The target is the molybdopterin synthase sulfur carrier subunit from Verrucomicrobiae.

Target sequence: MPVIIRIPSSLRNLADARDNFLTEASTVGEALDCLLKDCPDLKPHLEDERGNLPPFINVFLNEEDIRFLDGKASQCQQGDEISIVAAIAGG

Starting nanobody, numbered sequentially like the target: QVQLQESGGGLVQAGDSLRLSCAASGRTENINTMGWFRQAPGKEREFVAASGKRTTYADSVKGRFTISRNNAKNTVYLQMNSLKPEDTAVYYCVAEKVYRDEETGDLVAYDYWGQGTQVTVSS

Every structure and binding outcome below is computed, not measured, and any of them could be mistaken.

### Design 1: p.Ala50Met, p.Arg54Tyr, p.Ala109Leu and p.Tyr112Leu

Swapped into the parent (the best design so far), the replacements p.Ala50Met, p.Arg54Tyr, p.Ala109Leu and p.Tyr112Leu are together predicted to impair binding severely, and the parent stands. In the parent, Ala50 in CDR2 lies against the target's Phe68, and Arg54 forms a salt bridge with the target's Glu64. In CDR3, Ala109 touches target Phe60 and shares backbone hydrogen bonds with target Ala86 and Ile88, while Tyr112 covers target Gly90. The variant has no reliable predicted pose, so its new contacts cannot be read. Tyrosine cannot replace arginine's charge, and the larger side chains at 50 and 109 may crowd the interface, but the four effects are not separable.

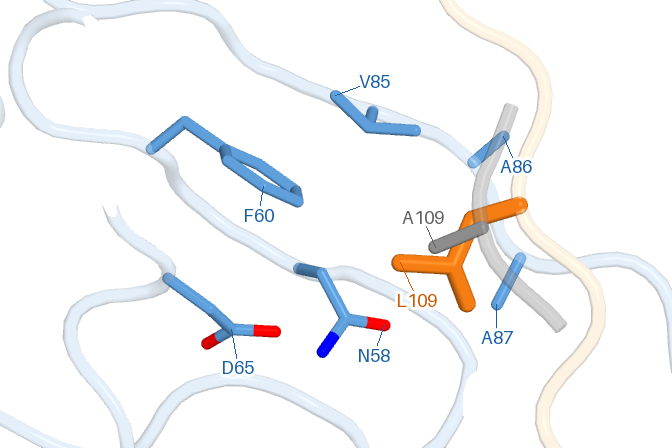
Close-up of p.Ala109Leu near target residues Asn58, Phe60, Val85 and Ala86, with the old side chain gray, the new one orange and the target blue. In every panel, a dashed line is a polar contact in that particular model; the text counts only contacts that most of the models share.

### Design 2: p.Thr104Pro

The predicted affinity of the p.Thr104Pro variant, set against the parent, comes out far behind, so the replacement is dropped. Thr104 sits in CDR3 and rests against target Ser9, which lies in a helix. With proline there, the model no longer settles on a dependable binding pose. Proline's ring restricts the backbone, which may keep the loop from adopting the shape it needs.

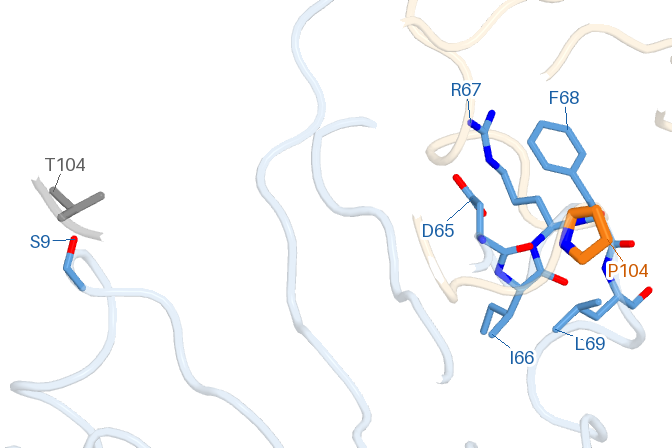
Close-up of p.Thr104Pro, laid onto the earlier design's pose, with target residues Ser9, Arg67 and Phe68 among those drawn.

### Design 3: p.Tyr112Arg

The p.Tyr112Arg variant's predicted grip on the target is about as firm as before, and the parent is kept. Tyr112, late in CDR3, covers target Gly90; Arg112 makes only slight contact with target Gly90 and Gly91. Nearby, Ala109 loses its backbone hydrogen bond with target Ala86 and Asp111 loses one with target Ile88, while Glu96 gains contact with target Phe60. The even result suggests that the tyrosine ring contributes little here, although the contacts do not show what offsets the lost hydrogen bonds.

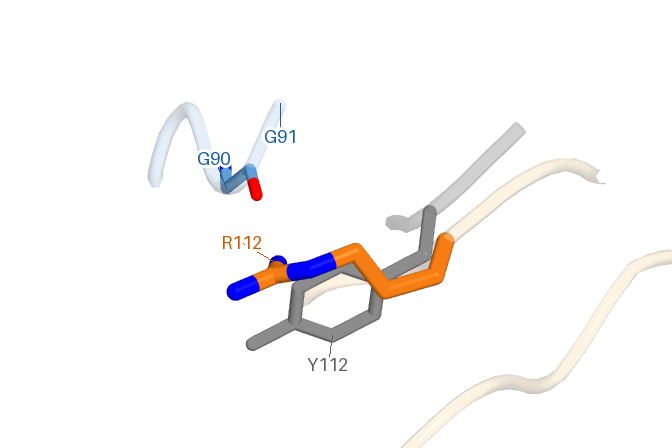
Close-up of p.Tyr112Arg beside target residues Gly90 and Gly91.

### Design 4: p.Thr33Trp, p.Glu96Ile, p.Val98Ile and p.Asp106Asn

Were the binder to take on p.Thr33Trp, p.Glu96Ile, p.Val98Ile and p.Asp106Asn together, the predicted result would be a large loss of binding; none is carried forward. In CDR1, Trp33 keeps contact with target Phe68 and adds target Glu64, and in CDR3 Ile98 still meets target Phe60. The losses lie elsewhere in CDR3. Glu96 gives up its salt bridge with target Arg67 and its hydrogen bond to target Asn58, and Ile96 keeps only Phe68. Asp106 had bonded to target Ser9 and paired with target Arg12; Asn106 merely grazes target Arg6, Ile7 and Arg12. Losing two negative charges that face arginines plausibly hurts, but no single replacement can be blamed.

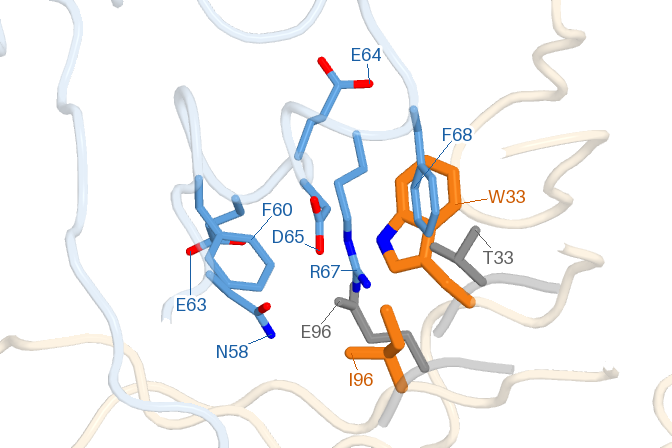
Close-up of p.Glu96Ile and p.Thr33Trp, with target residues Asn58, Phe60, Glu64, Arg67 and Phe68 among those drawn.

### Design 5: p.Lys53Arg

Swapped into the parent, the p.Lys53Arg change is predicted to leave binding much as it was, and the parent remains. Lys53 in CDR2 lies against target Glu64. Arg53 keeps that contact and adds a salt bridge with target Glu63. Both side chains are positive and suit this acidic patch, which may be why the exchange matters so little.

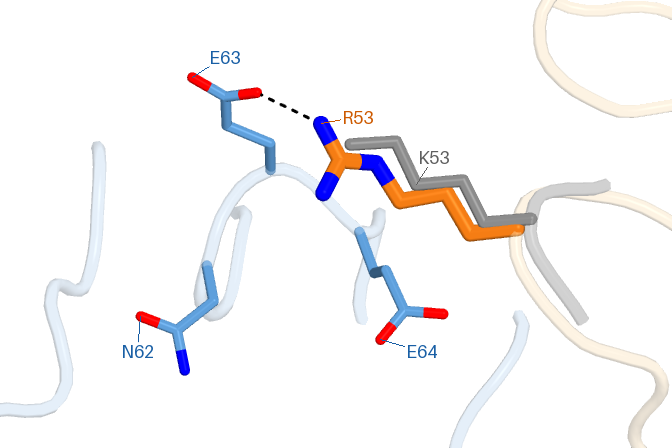
Close-up of p.Lys53Arg facing target residues Asn62, Glu63 and Glu64.

### Design 6: p.Val98Thr

The predicted affinity of the p.Val98Thr variant, set against the parent, comes out about even, and the replacement is not kept. Val98 in CDR3 touches target Phe60, and Thr98 does the same. Glu96 and Leu107 also gain contact with Phe60, while Ala109 loses its backbone hydrogen bond with target Ala86. Threonine is close to valine in size, so it probably fills the same space.

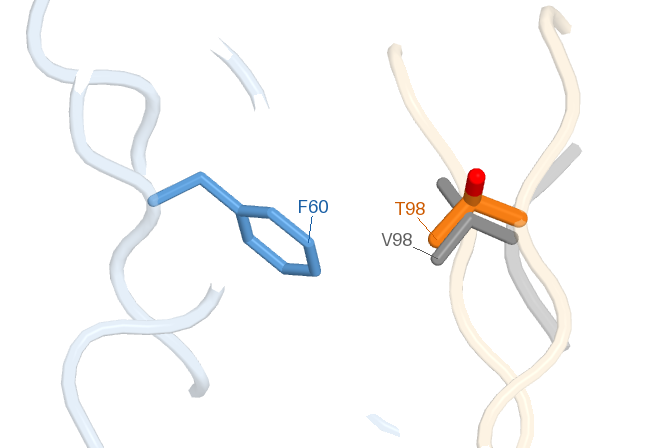
Close-up of p.Val98Thr against target Phe60.

### Design 7: p.Glu96Arg, p.Leu107Ala, p.Asp111Asn and p.Tyr112Phe

With p.Glu96Arg, p.Leu107Ala, p.Asp111Asn and p.Tyr112Phe all in CDR3, the variant's predicted grip on the target is far looser than before, and the parent stands. In the parent, Glu96 and Asp111 both form salt bridges with target Arg67, Leu107 lies against target Val85, and Tyr112 covers target Gly90. No trustworthy pose emerges for the variant. Arg96 would set positive against positive at Arg67, and Asn111 has no charge to offer, a likely but unisolated cause.

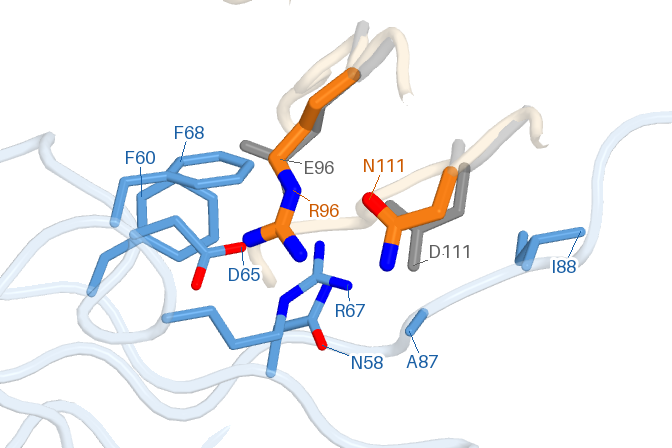
Close-up of p.Glu96Arg and p.Asp111Asn, laid onto the earlier design's pose, with target residues Asn58, Asp65, Arg67 and Ile88 among those drawn.

### Design 8: p.Ala109Ser

Were the binder to take on p.Ala109Ser, the predicted result would be an improvement in binding, and this variant becomes the new parent. Ala109 touches target Phe60 and shares backbone hydrogen bonds with target Ala86 and Ile88. Ser109 keeps all of this and gains a hydrogen bond to target Asn58. A small polar side chain appears to add a bond here without disturbing the strand pairing.

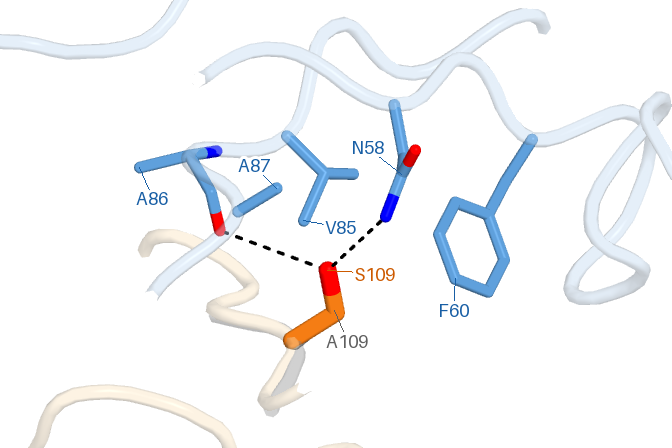
Close-up of p.Ala109Ser near target residues Asn58, Phe60, Val85, Ala86 and Ala87.

### Design 9: p.Thr33Arg

Swapped into the new parent, the p.Thr33Arg change is predicted to impair binding, and Thr33 is retained. Threonine in CDR1 lies against target Phe68. Arg33 keeps that contact and even gains a salt bridge with target Glu64. The contacts therefore do not explain the loss; they show only that an added salt bridge does not guarantee a better prediction.

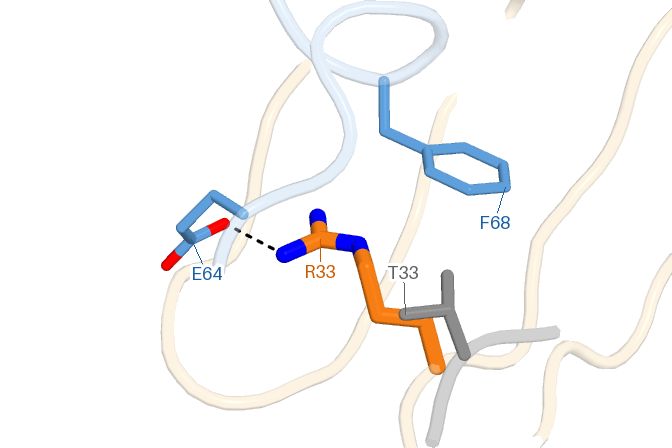
Close-up of p.Thr33Arg near target residues Glu64 and Phe68.

### Design 10: p.Thr104Ser

The predicted affinity of the p.Thr104Ser variant, set against the parent, comes out about even, and the parent is unchanged. In this parent, Thr104 only brushes target Ser9, and Ser104 does likewise. Both are small and polar, so little is likely to be gained or lost.

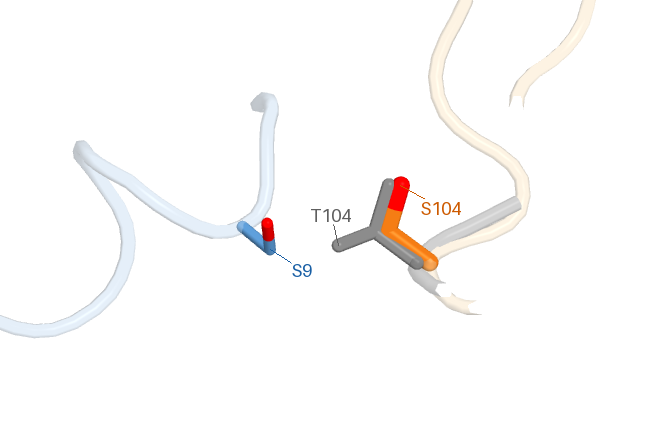
Close-up of p.Thr104Ser beside target Ser9.

### Design 11: p.Thr33Ser, p.Leu107Phe, p.Ser109Gly and p.Tyr110Glu

With p.Thr33Ser, p.Leu107Phe, p.Ser109Gly and p.Tyr110Glu combined, the variant's predicted grip is much looser than before, and the parent is kept. Ser33 still meets target Phe68. Phe107 leaves target Val85 for target Glu63 and Ser83, and Glu110 hardly reaches target Ile88, against which Tyr110 had rested. Gly109 loses the contacts with target Asn58 and Phe60 and the backbone bond with Ala86, keeping only the one with Ile88. Glycine has no side chain to replace serine's contacts, which probably contributes, though the replacements are not tested apart.

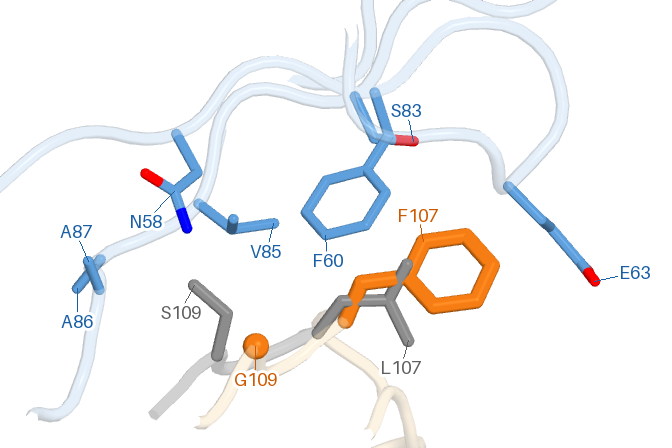
Close-up of p.Ser109Gly and p.Leu107Phe, with target residues Asn58, Phe60, Glu63, Ser83 and Val85 among those drawn.

### Design 12: p.Thr33Ile

Were the binder to take on p.Thr33Ile, the predicted result would be essentially no change in binding, and the parent stays. Ile33 remains against target Phe68, as Thr33 was, while Glu96 loses its own contact with that ring. A greasy side chain is evidently compatible with the aromatic surface, but brings no predicted advantage.

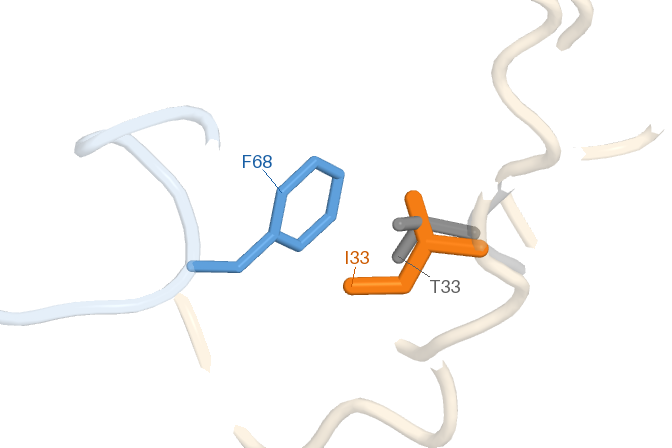
Close-up of p.Thr33Ile against target Phe68.

### Design 13: p.Arg54Lys, p.Val94Gln, p.Glu96Leu and p.Asp111Glu

Swapped into the parent together, p.Arg54Lys, p.Val94Gln, p.Glu96Leu and p.Asp111Glu are predicted to impair binding severely, and all are dropped. Lys54 has no lasting contact with the target, where Arg54 paired with target Glu64. Gln94 only skims target Arg67 and Phe68, whereas Val94 sat firmly on Phe68. Leu96 keeps Phe68 but loses the salt bridge with Arg67. Glu111, by contrast, preserves Asp111's contacts and adds a hydrogen bond to target Asn58. The lost charge pairs are a reasonable suspicion, not an isolated cause.

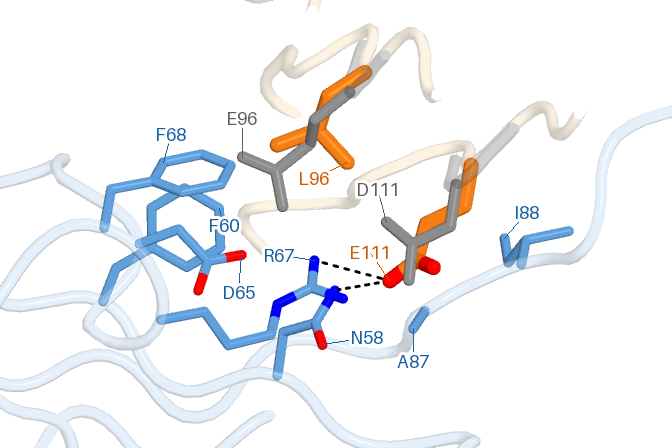
Close-up of p.Asp111Glu and p.Glu96Leu, with target residues Asn58, Asp65, Arg67, Phe68 and Ile88 among those drawn.

### Design 14: p.Tyr110Gln

The predicted affinity of the p.Tyr110Gln variant, set against the parent, comes out ahead, and it becomes the new parent. Tyr110 in CDR3 lies against target Ile88; Gln110 keeps this contact and adds target Gly90. Yet Asp106 loses its salt bridge with target Arg12, and Asp111 a backbone hydrogen bond with Ile88. The contacts alone do not clearly account for the gain.

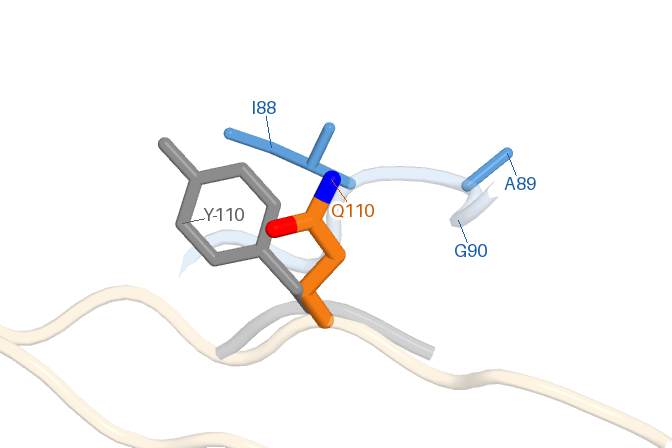
Close-up of p.Tyr110Gln near target residues Ile88, Ala89 and Gly90.

### Design 15: p.Glu29Phe, p.Asn30Asp, p.Thr55Leu and p.Thr104His

With p.Glu29Phe, p.Asn30Asp, p.Thr55Leu and p.Thr104His in place, the variant's predicted grip is tighter than before, and all four are carried forward in the new parent. Positions 29 and 30 in CDR1 and 55 in CDR2 have no lasting target contact before or after. His104 sits more fully against target Ser9 than Thr104 did, and the side chain of Ser109 gains a hydrogen bond to the backbone of target Ala86. Histidine's larger surface may help, but the credit cannot be divided among the four.

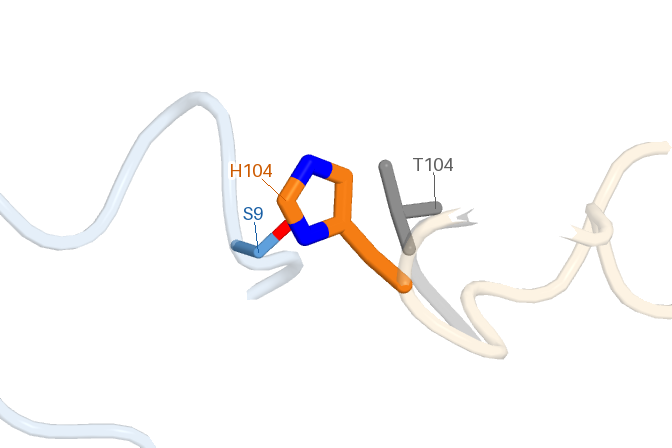
Close-up of p.Thr104His against target Ser9.

### Design 16: p.Lys53Arg, p.Glu96Leu, p.His104Thr and p.Ser109Ala

Were the binder to take on p.Lys53Arg, p.Glu96Leu, p.His104Thr and p.Ser109Ala, the predicted result would be a large loss of binding, so the parent stands. Arg53 keeps Lys53's contacts with target Asn62 and Glu64. Leu96 touches target Phe60 and Phe68 but gives up the salt bridge with Arg67. Thr104 falls back to light contact with target Ser9 and Arg12, and Ala109 retains only Phe60, without its hydrogen bonds. Lost charge and polarity at 96 and 109 probably matter, in shares that remain unknown.

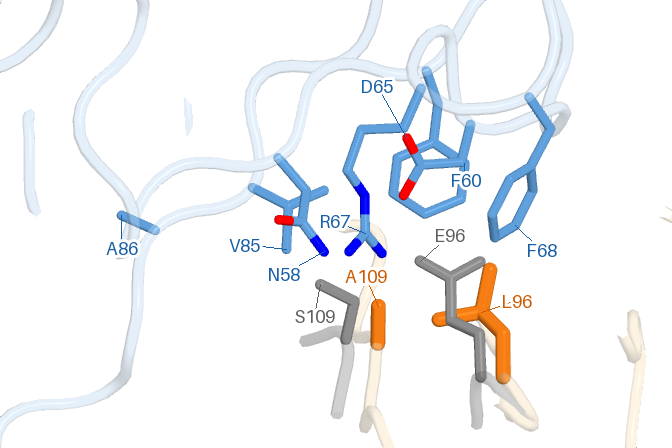
Close-up of p.Ser109Ala and p.Glu96Leu, with target residues Asn58, Phe60, Arg67, Phe68 and Ala86 among those drawn.

### Design 17: p.Asp30Asn, p.His104Thr, p.Ser109Ala and p.Gln110Tyr

Swapped into the parent, p.Asp30Asn, p.His104Thr, p.Ser109Ala and p.Gln110Tyr are together predicted to impair binding, and the parent is retained. Position 30 stays clear of the target. Thr104 only grazes Ser9, and Tyr110 loses target Gly90. Ala109 keeps its backbone bonds but loses the hydrogen bonds that Ser109 made to target Asn58 and the backbone of Ala86. Meanwhile, Glu96 gains a bond to Asn58 and Asp106 a salt bridge with target Arg12. Alanine's lack of a polar group is a plausible part of the loss.

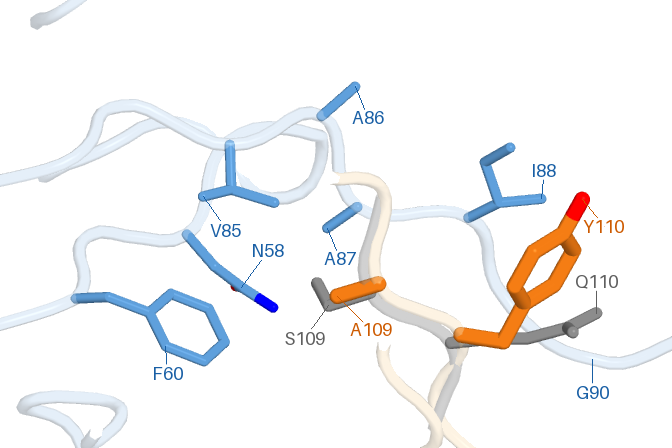
Close-up of p.Ser109Ala and p.Gln110Tyr, with target residues Asn58, Phe60, Ala86, Ile88 and Gly90 among those drawn.

### The best design and what the target favors

The best design overall is Design 15, which also carries p.Ala109Ser and p.Tyr110Gln and is predicted to bind far better than the starting nanobody.

Final nanobody: QVQLQESGGGLVQAGDSLRLSCAASGRTFDINTMGWFRQAPGKEREFVAASGKRLTYADSVKGRFTISRNNAKNTVYLQMNSLKPEDTAVYYCVAEKVYRDEEHGDLVSQDYWGQGTQVTVSS

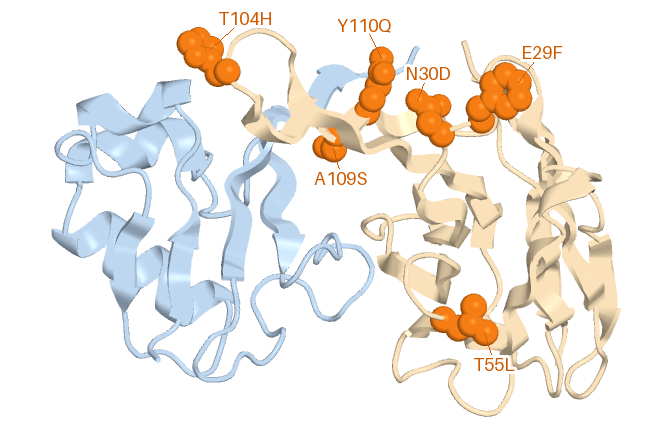
The whole final complex, with the target pale blue, the binder pale orange and the side chains that differ from the start shown as orange spheres.

The predictions favor a binder that surrounds the target's Phe68, lines its CDR3 along the strand at Ala86 and Ile88, and matches the charges nearby. Around Phe68, position 33 accepts threonine or isoleucine, whereas arginine is predicted to be worse. Val94 and Ala50 also line this ring, but their replacements are tested only in groups.

Opposite target Arg67, position 96 seems to need a negative charge: isoleucine, arginine and leucine all appear in much weaker designs, though always with other changes. Asp111 supports the same arginine. Opposite target Glu64, Arg54 looks worth keeping, with the same caveat, while position 53 takes lysine or arginine.

Position 109 offers the clearest lesson. Serine alone improves on alanine, and the groups that replace it with glycine or alanine all fare worse. At position 110, glutamine alone improves on tyrosine. Position 98 tolerates valine or threonine, and 112 tolerates tyrosine or arginine. At 104, proline is best avoided and serine matches threonine; histidine belongs to the best design, but its own share is unproven.